The target was holo-[acyl-carrier-protein] synthase from Bacilli: MISGIGIDIVELDRIKRISEQQEKFIDRILTETEKLEYKKLSDKRKTEFLAGRFAAKEAFAKAAGTGIGHELSFLDIEIATDAKGKPYIVKPFRGGVHLSISHSRDFAVAQVVIEEQK

The starting antibody Fv, numbered sequentially along each chain, was: VH: EVQLVQSGAEVKKPGASVKVSCKASGYVDTADSTHWVRQAPGQGLEWIGGILPILGLTKYRQKFQGRVTMTADTSTSTVYMELSSLRSEDTAVYYCARSGRRPRGDGYVYYVAVWGQGTLVTVSS VL: DVQVTQSPSSLSASVGDRVTITCRSSQSVTDDDGDEGLSWYLHKPGKAPQLLIYEASRRASGVPDRFSGSGSGTDFTLTISSLQPEDFATYYCMQITHKEKTFGQGTKVEIK

Co-folded model of the target and the binder:
Amino acid sequence: MISGIGIDIVELDRIKRISEQQEKFIDRILTETEKLEYKKLSDKRKTEFLAGRFAAKEAFAKAAGTGIGHELSFLDIEIATDAKGKPYIVKPFRGGVHLSISHSRDFAVAQVVIEEQK
Amino acid sequence: EVQLVQSGAEVKKPGASVKVSCKASGYVDTADSTHWVRQAPGQGLEWIGGILPILGLTKYRQKFQGRVTMTADTSTSTVYMELSSLRSEDTAVYYCARSGRRPRGDGYVYYVAVWGQGTLVTVSS
Amino acid sequence: DVQVTQSPSSLSASVGDRVTITCRSSQSVTDDDGDEGLSWYLHKPGKAPQLLIYEASRRASGVPDRFSGSGSGTDFTLTISSLQPEDFATYYCMQITHKEKTFGQGTKVEIK
Repeated sequence: MISGIGIDIVELDRIKRISEQQEKFIDRILTETEKLEYKKLSDKRKTEFLAGRFAAKEAFAKAAGTGIGHELSFLDIEIATDAKGKPYIVKPFRGGVHLSISHSRDFAVAQVVIEEQK
Repeated sequence: EVQLVQSGAEVKKPGASVKVSCKASGYVDTADSTHWVRQAPGQGLEWIGGILPILGLTKYRQKFQGRVTMTADTSTSTVYMELSSLRSEDTAVYYCARSGRRPRGDGYVYYVAVWGQGTLVTVSS
Repeated sequence: DVQVTQSPSSLSASVGDRVTITCRSSQSVTDDDGDEGLSWYLHKPGKAPQLLIYEASRRASGVPDRFSGSGSGTDFTLTISSLQPEDFATYYCMQITHKEKTFGQGTKVEIK
């Protein structure tokens, strides 16, 4: 049974501008593990990655019903990639959480579905 | 309006554990977190940690990391705090407190709003 | 670690007095949306703490108009415009913006 669903869309240019203007923006959005993957990417791919993770974490928080804030921060949510490059939520828990991230030239979009937990 | 009712006072020996319950009555939203706060005799309020029941997400003050466990039973609208390896310094009144929230955009701003009556835990030989 | 310091630690006042309590945080408690994660509580021995003010300046439901809060960033003030007999208590500020939530050390308001 589905307990929640969330979707979020973000402009790539907005993420690029914020990341260039705010030195600590990346640290606020990405966990240490996620930054290791981020650092290996080209500049274009860095923006897409950051925008995708931003949208995915916003979507997760919407699916949980909390939104991003004091109760659930960007850093409480961690996304990993499997051997085929598919993203998935690993924190706060993995089981029963489904994630998809997509990009266009101008936007990143993410959707999260959370199943009922035992 | 939500009301929080805590379990009764406890007397424990050093080295034991205590588990305090906090039951919510009225409408309960599992997206609202519960915080635990204590006050030792002659001291101010000290935040111990919190739990967000819908996600099982816990955050503990570093001082208590490794000694405290917070859990939730959403079927009974009850949150628990267990503190282990008790010392005399853990003698205090323990409060649970529930977050309230204000809509803001498509999300919420949270604040610690409603408090339980407190549970006295005495640790003595 | 965010430290929150209240001033004064205690004060004596008479019914009808204007009382001001300050709260200073070692780091900003303004969140990314510009909201202040700073609340004020009243606490009497043997009673549960009572929320007075949240988001620095928003009065909680049922709290009398004589209580007001102000400030932003690192510096905050609770004002009681005309102290009443039921207001003799200990007051705490609390920041919730950061992961580890922090109370000030408290301000005891005593009858003169």

All structures and mutational effects described here were predicted by computer rather than measured.

Trial 1 made VH A31K, and predicted affinity stood about level with that of the starting design, which remained the baseline. VH Ala31, in CDR-H1, had rested against target Gly65, and lysine kept that contact without finding a partner for its charge. VH Arg101 lost its hydrogen bond to the same glycine's backbone, at no evident net cost.

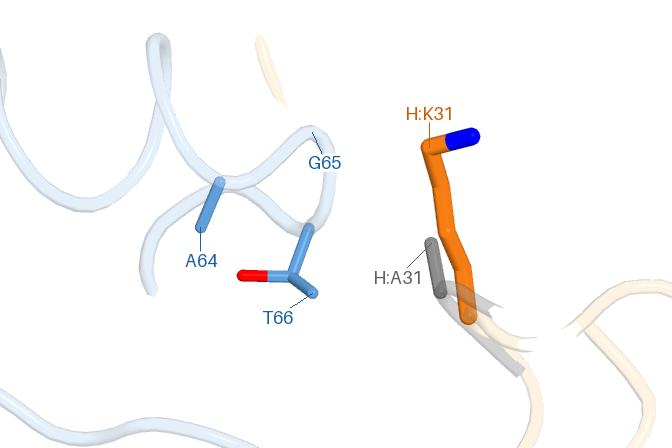
VH A31K is shown with the old side chain in gray, the new one in orange, and target Ala64, Gly65 and Thr66 in blue. Dashes in these pictures mark polar contacts in a single prediction; the discussion ignores those that don't recur across predictions.

In trial 2, the effect of VH K59A on predicted binding was strongly detrimental, and the baseline was kept. VH Lys59, in CDR-H2, had formed a salt bridge with target Asp76, which small, uncharged alanine cannot do. The variant could not be placed reliably on the target, but losing that charge pair was the likely cause.

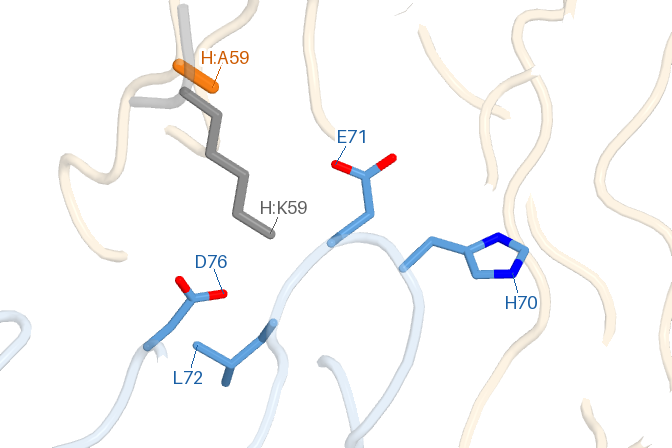
VH K59A is shown with target His70, Glu71, Leu72 and Asp76.

Trial 3 tried VH L52W, VH S99T and VL D32E; modelled binding dropped sharply, and the set was discarded. In the baseline, VH Leu52 lay against target Thr66, VH Ser99 hydrogen-bonded to target Glu71, and VL Asp32 formed a salt bridge with target Arg28. Every replacement was larger, so crowding was plausible, but the new structure was uncertain and no single mutation could be blamed.

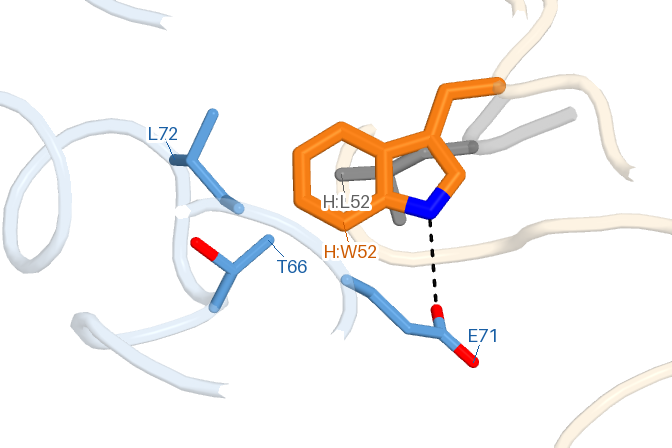
VH L52W is shown with target Thr66, Glu71 and Leu72.

After VH I54L, VH D106T and VL D32E in trial 4, predicted affinity stood below that of the baseline, so none was kept. VH Ile54 had only grazed target Ala64, whereas VH Asp106, in CDR-H3, had formed a salt bridge with target Lys62. Threonine removed that charge, and glutamate lengthened the acid facing target Arg28. Without a dependable structure, the source of the loss stayed unclear.

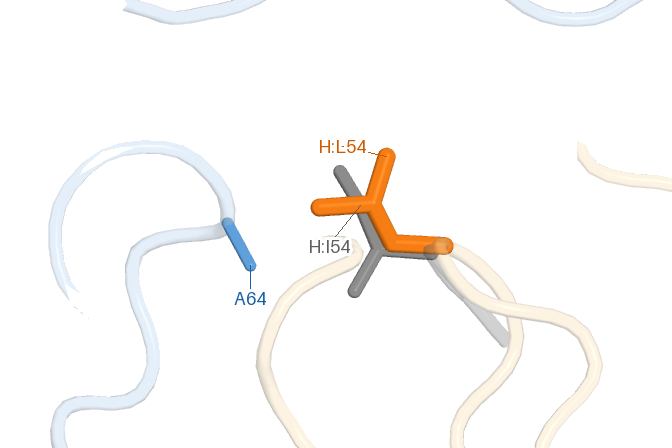
VH I54L is shown with target Ala64.

In trial 5, the combined effect of VH L52N, VL D32E and VL G37E on computed binding was severely detrimental, and the baseline stayed. Asparagine put a polar amide where leucine had met target Thr66. VL Gly37, in CDR-L1, had brushed target His70, and glutamate added bulk and charge to an already acidic loop. Either might have hurt, though the variant's pose was unresolved. VL D32E had now appeared in three losing sets, but never alone.

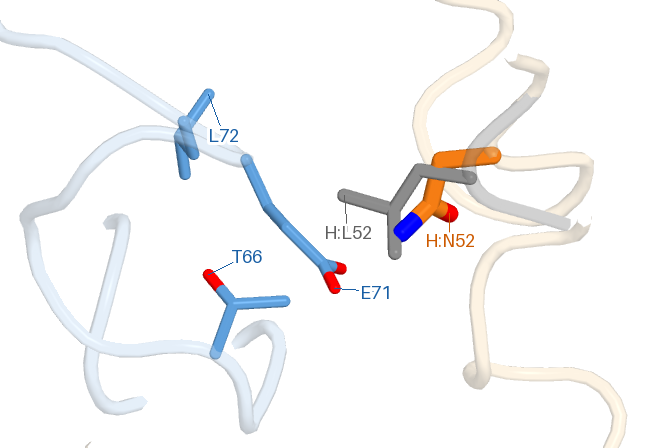
VH L52N is shown with target Thr66, Glu71 and Leu72.

Trial 6 tried VH R101N, VL G37S and VL T97Y; predicted binding dropped, and these were also set aside. VH Arg101 had donated a hydrogen bond to the backbone of target Gly65, which the shorter asparagine might not reach. Both VL positions had lightly touched target His70, so larger side chains could have crowded it. No trustworthy pose emerged to support either idea.

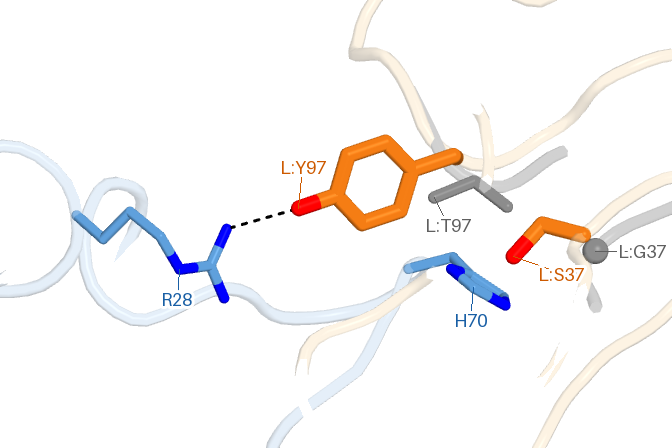
VL T97Y and VL G37S are shown with target Arg28 and His70.

Trial 7 made VH L52Y alone, and expected affinity stood far below that of the baseline, which was retained. Although the variant's geometry was uncertain, the loss could be assigned to the position beside target Thr66. Together with the sets containing tryptophan and asparagine, it suggested a site suited to leucine's moderate size and nonpolar surface.

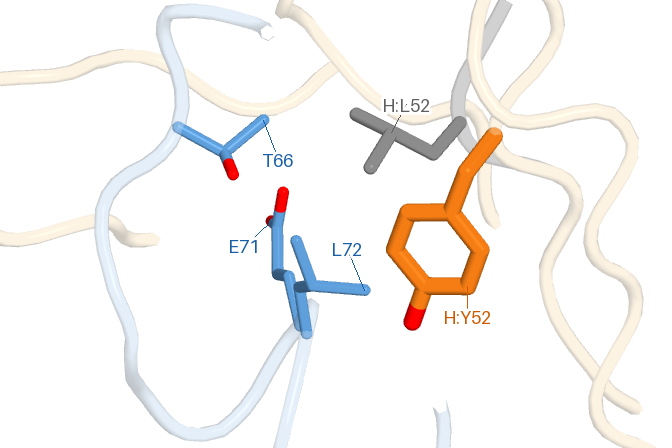
VH L52Y is shown with target Thr66, Glu71 and Leu72.

In trial 8, the effect of VH D106G on predicted binding was roughly neutral, and the mutation was not adopted. Glycine gave up both packing and a salt bridge with target Lys62, making only a glancing contact with target Gly67. Salt bridges were evidently unequal in value: this one seemed dispensable, perhaps because its attraction barely repaid the cost of stripping water from the charges.

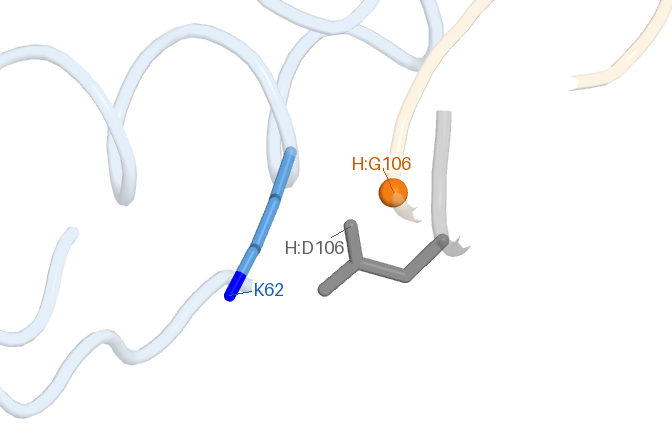
VH D106G is shown with target Lys62.

Trial 9 tried VH T30R, VH Y110F and VL T97V; modelled binding rose, and this variant became the baseline. VH Thr30 had lacked a steady partner, whereas arginine reached target Glu116 to form a salt bridge. VH Phe110 kept the packing against target Thr66 and Glu71 but, lacking tyrosine's hydroxyl, lost the hydrogen bond to the Thr66 backbone. VL Val97, similar in shape to threonine but nonpolar, turned a marginal contact with target His70 into fuller packing. The gain could be credited only to the set.

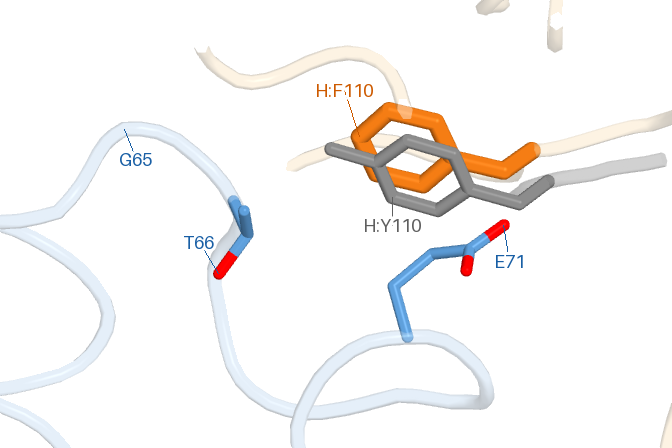
VH Y110F is shown with target Gly65, Thr66 and Glu71.

After VH I54L, VH L55F and VH K59D in trial 10, predicted affinity stood far below that of the new baseline, and the set was rejected. VH Ile54 had rested on target Ala64, while VH Leu55 had nestled among target Phe60, Ala64, Leu72, Pro92 and Phe93. Phenylalanine may have overfilled that hydrophobic patch, and VH Asp59 would be expected to repel target Asp76. The charge explanation agreed with trial 2, although no reliable structure was available to check it.

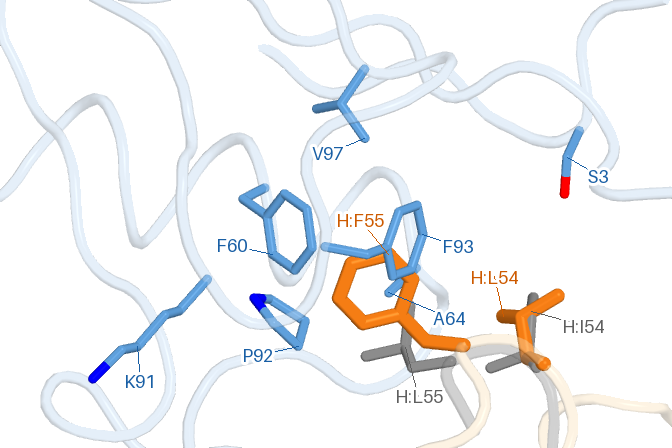
VH L55F and VH I54L, laid onto the earlier design's pose, are shown with target residues including Phe60, Ala64, Pro92 and Phe93.

In trial 11, the effect of VH R30Y, VH S33Y and VH S99N on computed binding was strongly detrimental, leaving the baseline unchanged. The set removed the charge paired with target Glu116 and replaced both serines that hydrogen-bonded to target Glu71. The complex could not be modelled with confidence, but the larger side chains may have left that glutamate too little room.

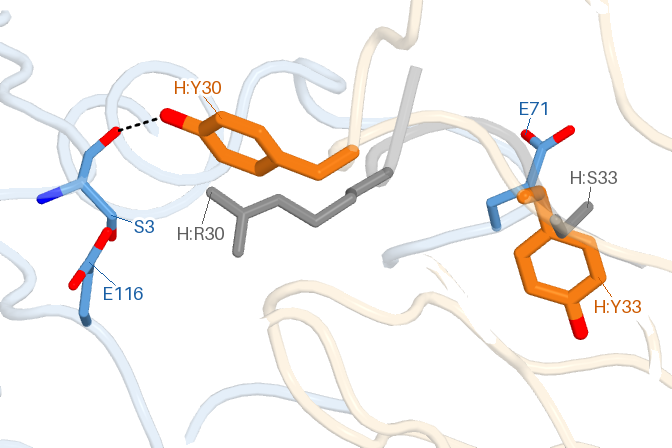
VH R30Y and VH S33Y are shown with target Ser3, Glu71 and Glu116.

Trial 12 tried VH S99T alone; predicted binding rose, and the mutation joined the baseline. Serine's hydrogen bond to target Glu71 gave way to a faint contact, but VH His35 gained a hydrogen bond to that glutamate, and VL Lys101 gained one to the backbone of target His70. VH Arg30 lost its salt bridge. Threonine's extra methyl group may have shifted how the target loop was seated. The same mutation had been part of trial 3, showing how a losing set can contain a useful change.

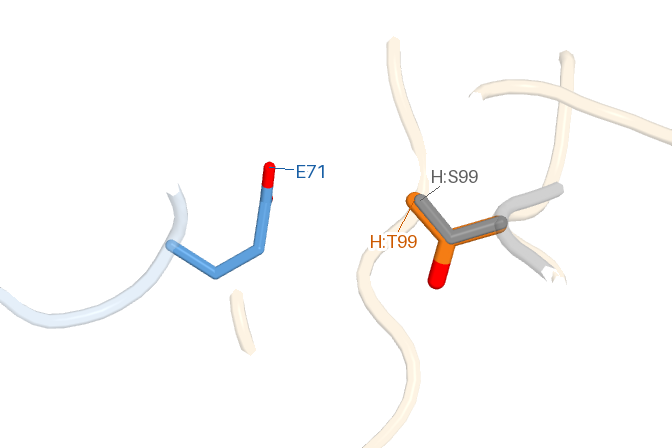
VH S99T is shown with target Glu71.

After VL I96P in trial 13, expected affinity stood about level with that of the baseline, so isoleucine stayed. Both residues packed against target His70 from CDR-L3, suggesting that either nonpolar side chain sufficed and that the loop tolerated proline's restricted backbone.

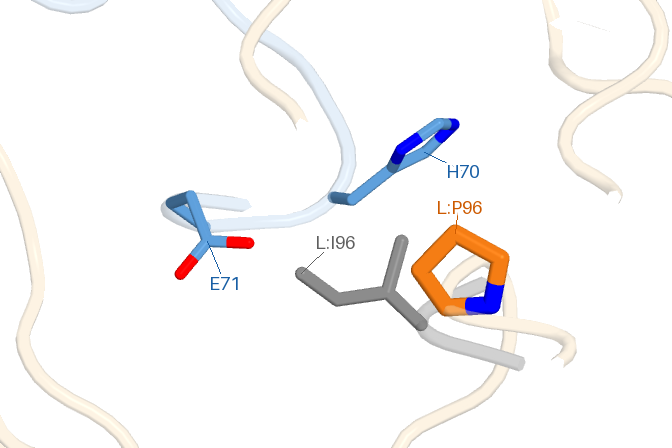
VL I96P is shown with target His70 and Glu71.

In trial 14, the effect of VH V109T on modelled binding was essentially neutral, and valine was kept. This CDR-H3 position only skimmed target His70 before and after, which probably explained why exchanging a methyl for a hydroxyl mattered little.

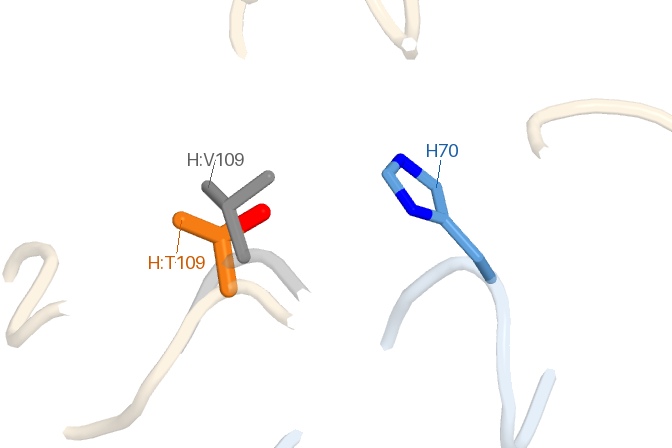
VH V109T is shown with target His70.

Trial 15 tried VH I54V, VH F110E and VL K101R; predicted binding rose, and all were carried forward. VH Val54 lightly touched target Thr66 as well as Ala64. VH Glu110 traded packing against target Thr66 for Gly69, stayed against Glu71 and hydrogen-bonded to the His70 backbone. VL Arg101 kept lysine's backbone hydrogen bond and added a salt bridge with target Glu71, perhaps also offsetting the new acid nearby. Elsewhere, VH Ala31 moved from target Gly65 to Thr66, VH Thr99 settled against target Glu71, and VH Arg101 regained its bond to the target Gly65 backbone. No mutation's share was isolated.

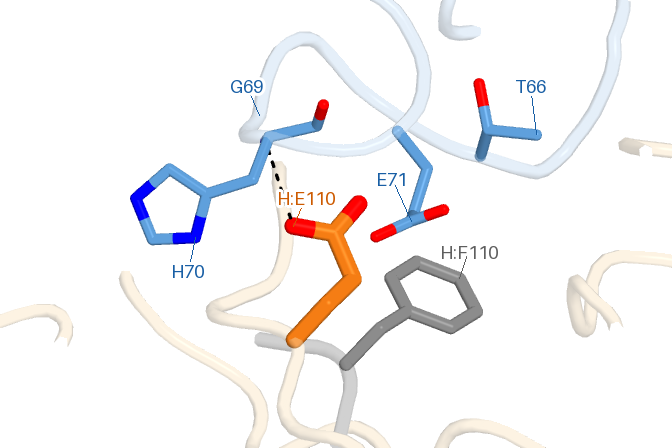
VH F110E is shown with target Thr66, Gly69, His70 and Glu71.

That variant was the best overall, with predicted binding far better than the start's and a moderately confident interface. It carried VH T30R, I54V, S99T and Y110E, together with VL T97V and K101R: VH: EVQLVQSGAEVKKPGASVKVSCKASGYVDRADSTHWVRQAPGQGLEWIGGILPVLGLTKYRQKFQGRVTMTADTSTSTVYMELSSLRSEDTAVYYCARTGRRPRGDGYVEYVAVWGQGTLVTVSS VL: DVQVTQSPSSLSASVGDRVTITCRSSQSVTDDDGDEGLSWYLHKPGKAPQLLIYEASRRASGVPDRFSGSGSGTDFTLTISSLQPEDFATYYCMQIVHKERTFGQGTKVEIK

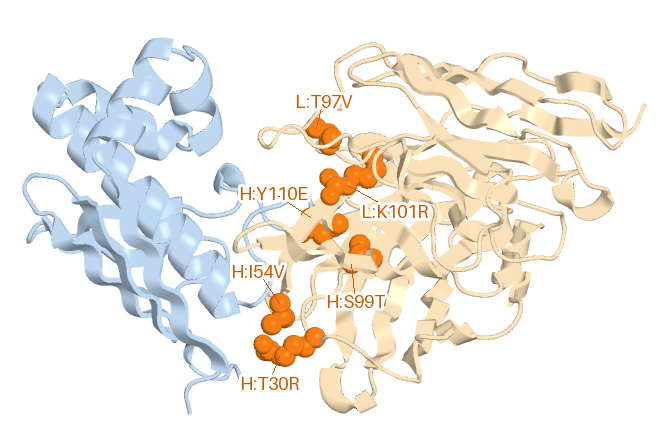
The final complex is shown with the target in pale blue, the binder in pale orange, and side chains that differ from the start as orange spheres.

The predictions favored a binder that surrounded the target loop from Gly65 to Leu72. Target Glu71 took hydrogen bonds from VH Ser33 and His35, packing from VH Thr99 and a positive charge from VL Arg101. Target His70 met VL Asp31 and a nonpolar residue at VL 96, while its backbone bonded to VH Glu110 and VL Arg101. In CDR-H2, the preferred arrangement had leucine at VH 52 against target Thr66, leucine at VH 55 in the hydrophobic patch, and lysine at VH 59 opposite target Asp76. VL Asp32 supplied the partner for target Arg28. The clearest changes to avoid were removing the lysine at VH 59 and placing tyrosine at VH 52. Other replacements at VH 52, aromatics at VH 33 or 55, and a longer acid at VL 32 were disfavored only in combination with other mutations.